The target is the bacterial twitching motility response regulator PilH.

Target sequence: MAAIHTVLIADDSDTQLLHLKSILEAAGYQTITANSGNEAISLSQTLSPDAIMLDIVMEDGDGYKACRTIKKNPETINTPIIMVSSKSNPVDKQWARQLGATDYIVKPYENSEVLEKLQAI

Starting minibinder sequence: SRARRELALFREVIKEAPPEHQPGLRRFADRMEALIRRSAGNPAKLAVLEGLLRFAKARYRVAKRQDPDGAKEFIPFLLQLAALQ

Predicted complex (target, then binder):
């Protein structure tokens, strides 16, 4: 409904974070970066991004915990969350949906897939 | 079978879980055991059950360590998944 301008991206791999950042900024999005699930929770509250992309596997607070926490907080419950993961098992997607995730991207991804998922919000 | 091996590994996880989580986890494990028995001779179904057990073990262990309230919510989700099989 509202246009997506600013996207919070969270991944504890600097290489993967920079890759996703470059995709989004080349398409005209502003990005906020986080290196952990706990940082993603904090920044979602303080900077109010229009959408969040969370890697699932992170050493300090995995993406499922971050998703669950963001979706239980009234200030951030309405912020759409796209999970990003090497896990393609349908039950991983089902659990993400149960926690309130809007969508799910399986690594490795194409640049167009990232942009399509953001546009489909 | 691989599914029975994964079930045994999941039961070891139950032994280490907080006592308040154990009844629900045991109920899930018992349902999975019954499903494995019913699925003898169906390799595709057994593979699904094996995958569900591996998923349950991996996610429960992480949630118990990092998000105890989420681990508690995860148990009913597992029972729902087993019921759909």
């Amino acid at each position: 409904m509202a246009a997506i301008h600013t996207v919070l991206i969270a991944d504890d791999s600097d290489t993967q974070l920079l890759h996703l950042k470059s995709i989004l900024e080349a398409a005209g999005y502003q990005t906020i970066t986080a290196n952990s699930g706990n940082e993603a929770i904090s920044l979602s509250q303080t900077l109010s991004p229009d959408a969040i992309m969370l890697d699932i596997v992170m050493e300090d607070g995995d993406g499922y915990k971050a998703c669950r926490t963001i979706k239980k907080n009234p200030e951030t419950i309405n912020t759409p969350i796209i999970m990003v993961s090497s896990k393609s098992n349908p039950v991983d997607k089902q659990w993400a949906r149960q926690l309130g995730a809007t969508d799910y991207i399986v690594k490795p991804y194409e640049n167009s897939e990232v942009l399509e998922k953001l546009q489909a919000i | 079978s691989r599914a029975r091996r994964e079930l045994a590994l999941f039961r070891e996880v139950i032994k280490e879980a907080p006592p308040e989580h154990q009844p629900g986890l045991r109920r899930f494990a018992d349902r999975m055991e019954a499903l494995i028995r019913r699925s003898a001779g169906n390799p595709a179904k057994l593979a699904v059950l094996e995958g569900l057990l591996r998923f349950a073990k991996a996610r429960y262990r992480v949630a118990k360590r990092q998000d105890p309230d989420g681990a508690k919510e995860f148990i009913p989700f597992l029972l729902q998944l087993a019921a759909l099989q």

Every structure and every change in binding described here is a computational prediction, and none has been measured.

Phe74, in the binder's fourth helix, rests against the target's Trp95. How does F74Y fare in prediction: better binder, worse binder, or equivalent?

Result: A worse binder, as modelled, so the starting design remains the parent, the design on which the next variant is built. The variant cannot be placed reliably on the target. The added hydroxyl may be hard to accommodate beside the tryptophan.

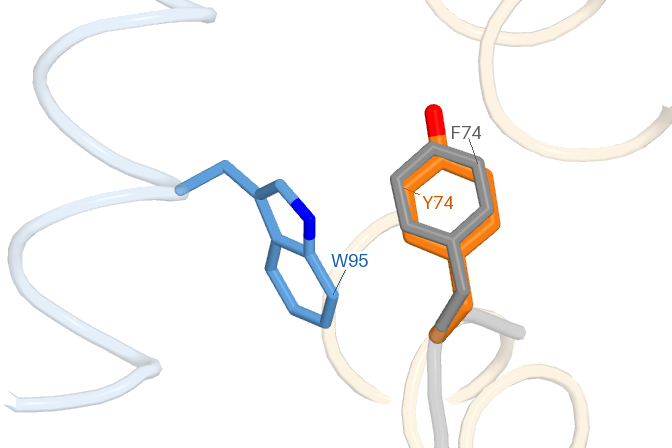
F74Y beside target Trp95, with the old side chain in gray, the new one in orange and the target residue in blue. Here and below, any dashes link polar atoms that lie close in one sampled model; the text goes by what most predictions agree on, which may be fewer bonds.

F74L replaces the same ring against target Trp95 with a branched aliphatic side chain. Does it do anything to predicted binding?

Result: Yes, it greatly strengthens predicted binding, and this variant becomes the parent. Leu74 still meets Trp95, and binder Phe77 gains a contact with target Val91. A smaller hydrophobic residue probably lets the helix settle more snugly.

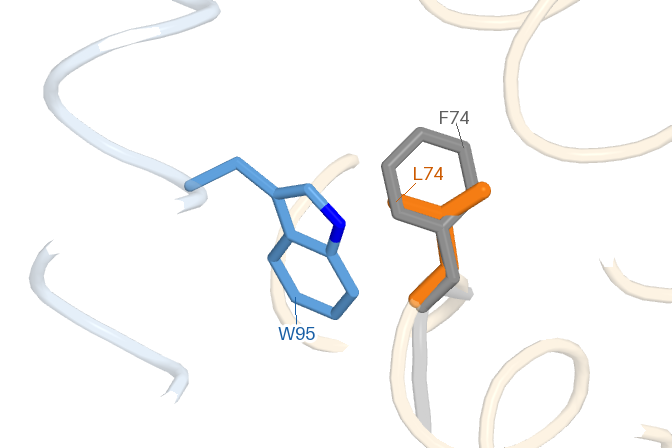
F74L beside target Trp95.

Binder Leu84, near the end of the fourth helix, has no lasting contact with the target. Should we expect the L84Q variant to bind worse than the parent?

Result: No, it should bind better, and L84Q is carried forward. Gln84 makes no consistent contact either, so the interface offers no clear explanation.

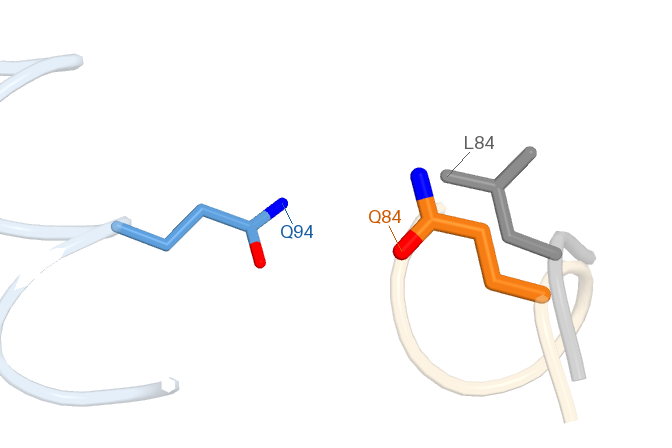
L84Q, with target Gln94 nearby.

Binder Glu73, in the fourth helix, forms salt bridges with target Arg68 and Lys72. Is the E73L variant predicted to be the better binder?

Result: No, it is predicted to be worse. Leu73 only grazes target Arg68 and Trp95, and binder Gln66 loses its packing against target Gly61. A hydrocarbon side chain apparently cannot make up for the lost charge pairing.

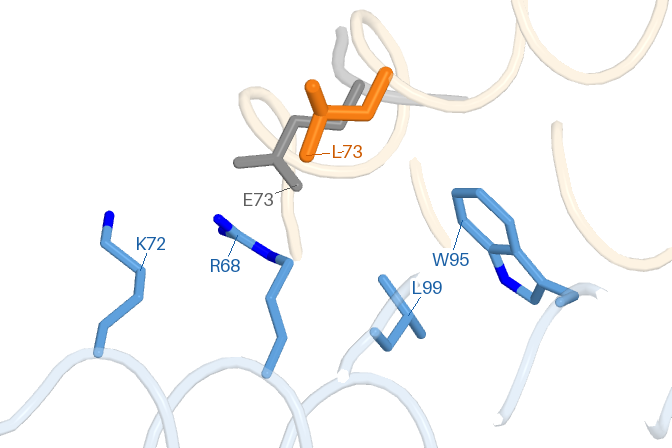
E73L with target Arg68, Lys72, Trp95 and Leu99.

One turn along, binder Phe77 lies against target Val91, Gln94, Trp95 and Gln98. Is the computed effect of F77G on affinity enhancing, neutral, or detrimental?

Result: Strongly detrimental in prediction, with no dependable bound arrangement. Glycine removes the entire side chain, which suggests that the ring's broad cover of this target helix anchors the binder.

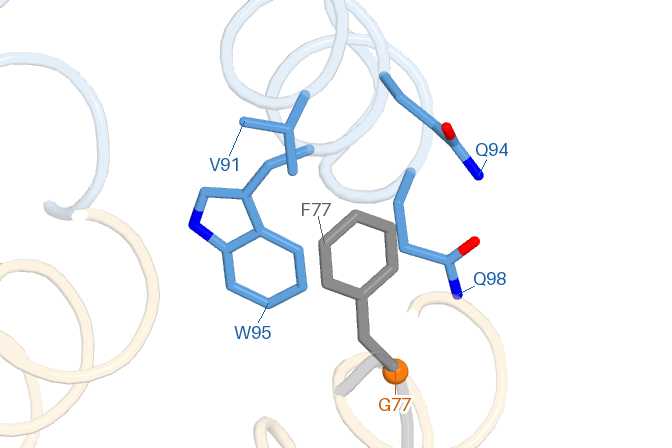
F77G laid onto the parent's pose, with target Val91, Gln94, Trp95 and Gln98.

E73G removes the binder side chain that pairs with target Arg68 and Lys72. Is this a better, worse, or equivalent binder in prediction?

Result: A far worse binder, as computed. Gly73 merely brushes target Trp95, and a new contact between binder Val62 and target Asp62 does not compensate. As with leucine, the salt bridges are gone, and glycine's flexibility may also unsettle the helix.

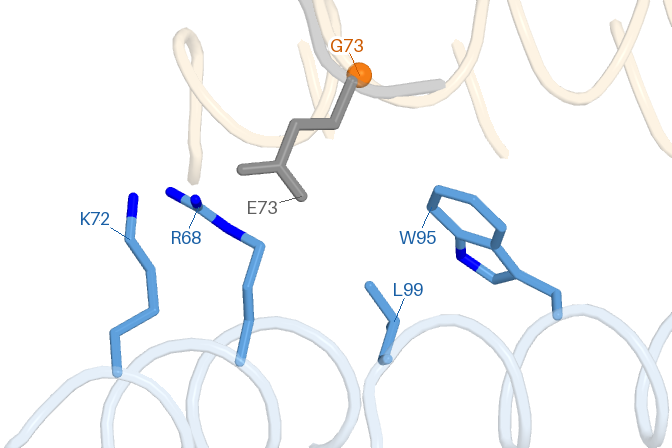
E73G with target Arg68, Lys72, Trp95 and Leu99.

In the binder's third helix, Arg59 forms a salt bridge with target Asp62 and leans on target Tyr64. Does R59K change predicted binding at all?

Result: Yes, it sharply weakens predicted binding. Lys59 stays against Tyr64 but pairs with target Asp92 in place of Asp62. Keeping a charge does not guarantee keeping its partner. The new pairing may strain the fit, though the contacts alone do not explain so large a loss.

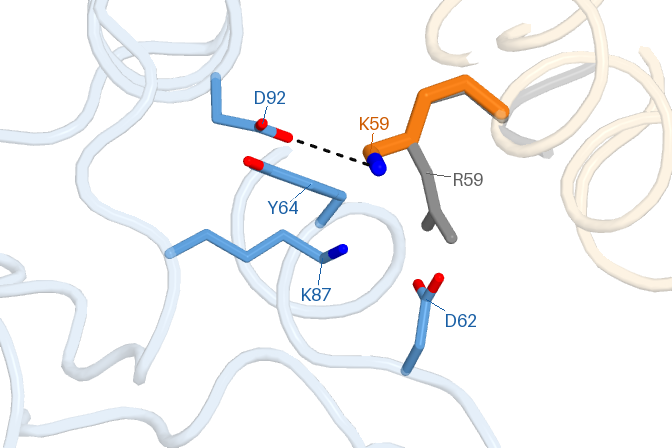
R59K among target Asp62, Tyr64, Lys87 and Asp92.

Binder Asp67, in the loop between the third and fourth helices, touches target Lys65 and forms a salt bridge with target Arg68. Would you expect the D67Y variant to bind worse than the parent?

Result: Yes, it is expected to bind far worse. Tyr67 lies against both residues, but the salt bridge is lost. This basic patch seems to need an opposite charge more than added bulk.

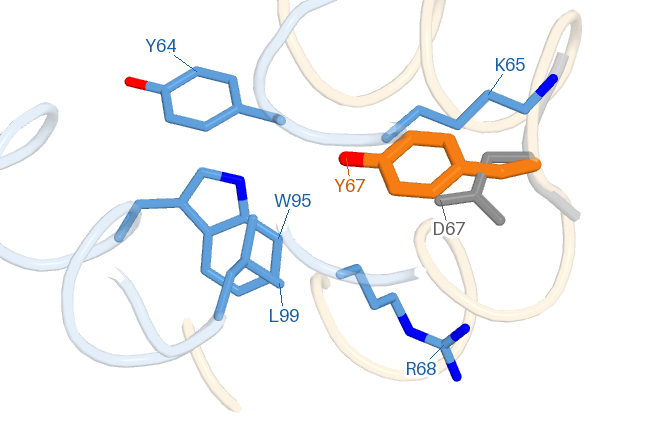
D67Y with target Lys65, Arg68 and their neighbors.

R59Y puts an aromatic ring where the binder's arginine meets target Asp62 and Tyr64. Is this variant predicted to outdo the parent?

Result: No, it is predicted to be much worse. Tyr59 contacts target Tyr64 and Trp95, and the backbone of binder Gly51 gains a hydrogen bond to target Asn89. However, binder Gln66 loses its hold on target Gly61 and the Asp62 backbone. The bulky ring may shift the third helix at the expense of those contacts.

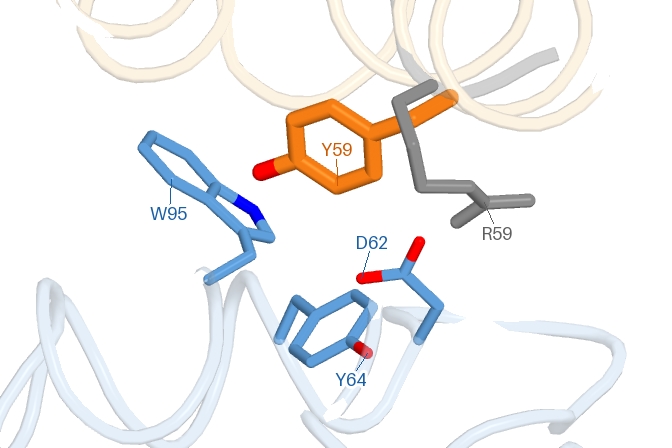
R59Y with target Asp62, Tyr64 and Trp95.

In the parent, Gln66 ends the third helix, where it sits against target Gly61 and hydrogen bonds to the backbone of target Asp62. Its own backbone bonds to target Lys65. How would you classify Q66S for modelled affinity: enhancing, neutral, or detrimental?

Result: Detrimental, as modelled. Ser66 keeps only the backbone bond to Lys65. Serine can form hydrogen bonds, but it is probably too short to reach the target loop.

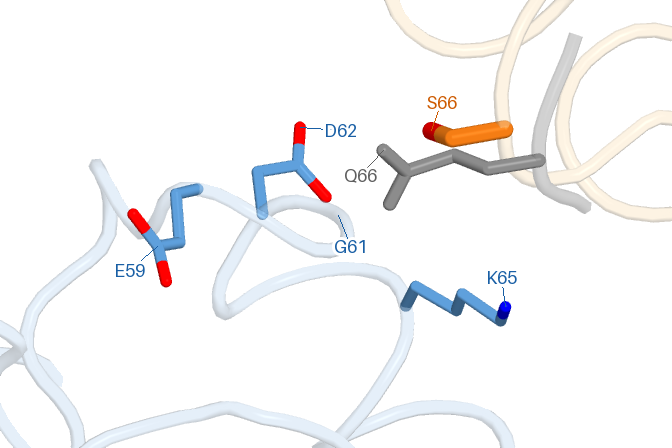
Q66S with target Glu59, Gly61, Asp62 and Lys65.

Q66N keeps the amide of the binder glutamine that reaches target Gly61 and Asp62, on a side chain one carbon shorter. Is the prediction a better, worse, or equivalent binder?

Result: A worse binder is predicted. Again only the backbone bond to target Lys65 survives. Since the amide alone does not preserve the other contacts, reach appears to matter here.

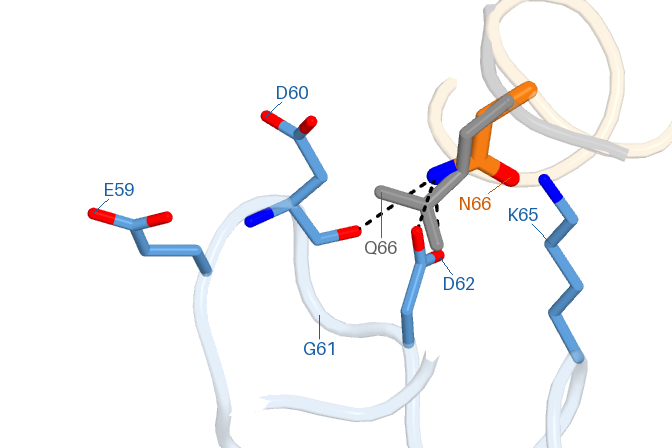
Q66N with target Glu59, Asp60, Gly61, Asp62 and Lys65.

Binder Leu74 touches target Trp95, while binder Phe77 covers target Val91, Gln94, Trp95 and Gln98. Do L74Y and F77Y together do anything to predicted binding?

Result: Yes, they weaken it severely in prediction, and no convincing complex emerges. Hydroxyl groups may suit this largely nonpolar contact poorly. That agrees with the earlier tyrosine at position 74, but the share due to each edit cannot be separated.

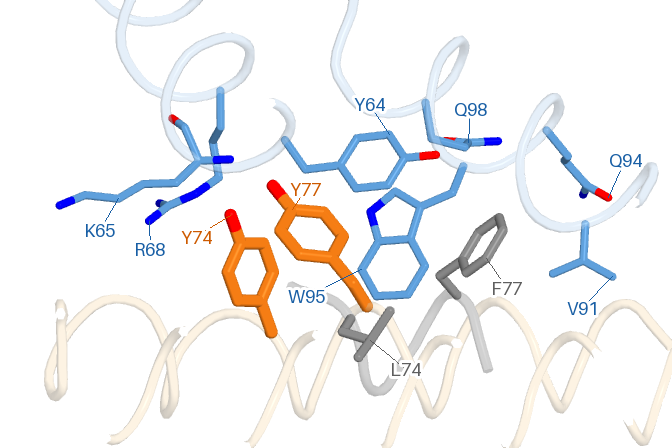
L74Y and F77Y, with target residues including Val91, Gln94, Trp95 and Gln98.

R59T exchanges the binder arginine that contacts target Asp62 and Tyr64 for a short, uncharged residue. Should we expect this variant to bind worse than the parent?

Result: No, it should bind better, and it becomes the parent. Thr59 keeps the Tyr64 contact with no salt bridge, so losing that bridge cannot by itself explain the lysine and tyrosine outcomes. A compact side chain may simply fit here more easily than a long or bulky one.

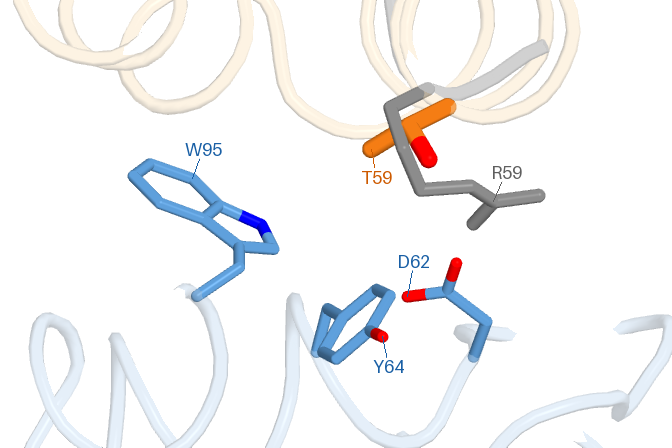
R59T with target Asp62, Tyr64 and Trp95.

Binder Gln22, in the second helix, makes no persistent contact with the target. Is the Q22R variant predicted to be the better binder?

Result: No, it is predicted to be comparable, and the parent stands. Arg22 does not engage the target either, so its charge is probably too remote to matter.

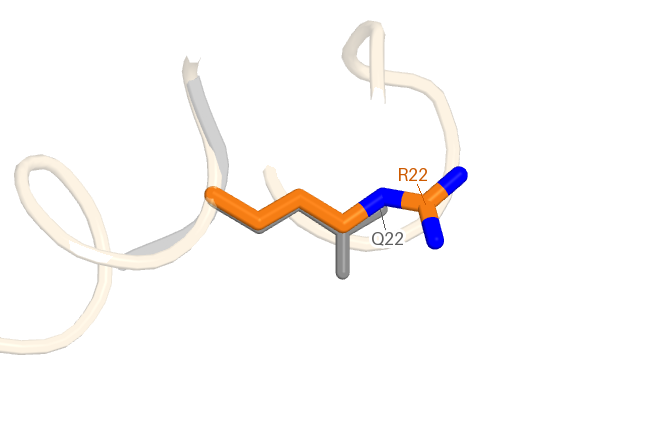
Q22R, with no target residue close enough to be drawn.

Binder Ala58, in the third helix, has no regular partner on the target, while binder Leu81, in the fourth, touches target Val91. Are A58E and L81V together enhancing, neutral, or detrimental for computed affinity?

Result: Enhancing, as computed, and both edits join the parent. Glu58 forms a salt bridge with target Lys87, and Val81 retains the Val91 contact. The new charge pair is a plausible contributor, but neither edit is tested alone, so the credit belongs to the combination.

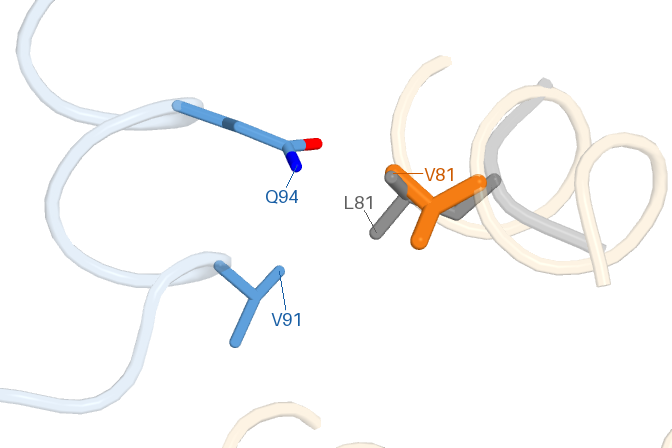
L81V with target Val91 and Gln94.

Binder Gly51, in the third helix, just skims target Asn89, and binder Phe77 spans target Val91, Gln94, Trp95 and Gln98. With G51T and F77T together, is the predicted binder better, worse, or equivalent?

Result: Far worse in prediction, with no trustworthy placement on the target. Loss of the Phe77 ring would fit the F77G outcome, although crowding at position 51 could also contribute.

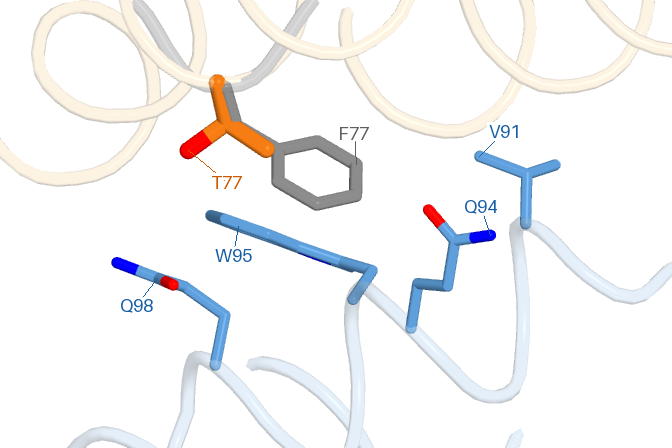
F77T laid onto the parent's pose, with target Val91, Gln94, Trp95 and Gln98.

Binder Gly70, early in the fourth helix, makes only glancing contact with target Arg68 and Trp95. Would you expect the G70D variant to bind worse than the parent?

Result: Yes, it is expected to bind much worse. Asp70 presses against Arg68 and forms a salt bridge with it, but binder Asp67 loses its own bridge to that arginine. Binder Gln66 also loses its contact with target Gly61 and its backbone bond to target Lys65. The new acid seems to compete for a partner already in use, disturbing its neighbors.

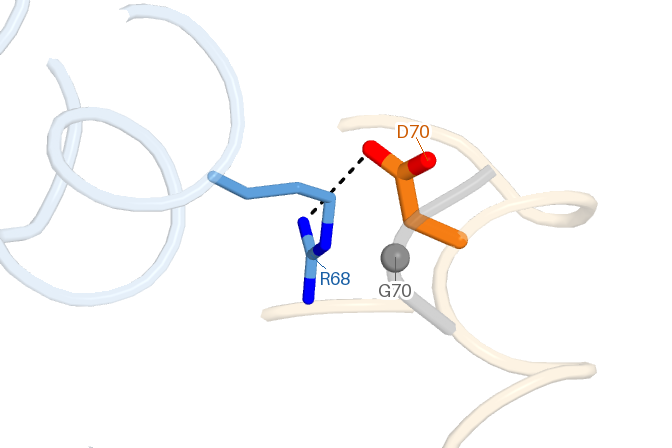
G70D beside target Arg68.

The best design in the series carries A58E, R59T, F74L, L81V and L84Q. It is predicted to bind far better than the starting design, through a confidently modelled interface.

Final sequence: SRARRELALFREVIKEAPPEHQPGLRRFADRMEALIRRSAGNPAKLAVLEGLLRFAKETYRVAKRQDPDGAKELIPFLLQVAAQQ

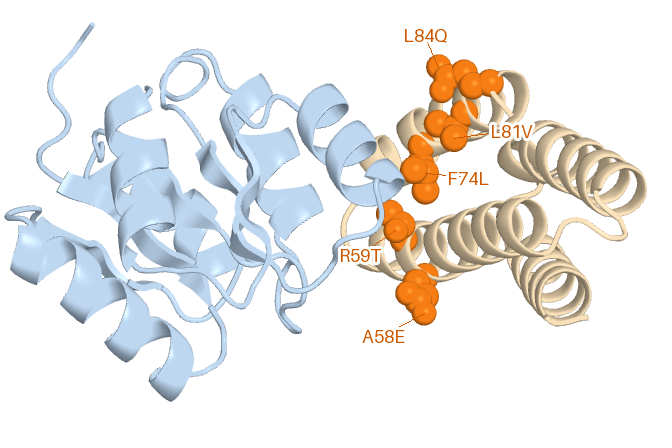
The final complex, with the target in pale blue, the binder in pale orange and the side chains that differ from the start as orange spheres.

What, then, does PilH want from a binder? The predictions favor hydrophobic cover of target Val91 and Trp95 by the binder's third and fourth helices. Phe77 supplies a broad ring, while position 74 does better with leucine than with either aromatic residue tried. Binder Leu52, Phe55 and Val81 complete this patch, though their individual contributions are untested.

Beside that patch, the predictions favor acids at binder positions 67 and 73, facing target Arg68 and Lys72, and a glutamine at 66 long enough to reach the target backbone at Asp62. A compact threonine suits position 59, against target Tyr64. Binder Glu58, paired with target Lys87, is favored in combination with Val81, and Gln84 is favored for reasons the contacts do not reveal.

The predictions argue against removing the ring at binder position 77, placing tyrosine at 74, shortening 66, giving up the acid at 67 or 73, and putting lysine or tyrosine at 59. They also favor glycine over aspartate at 70, where a new salt bridge comes at the cost of established contacts.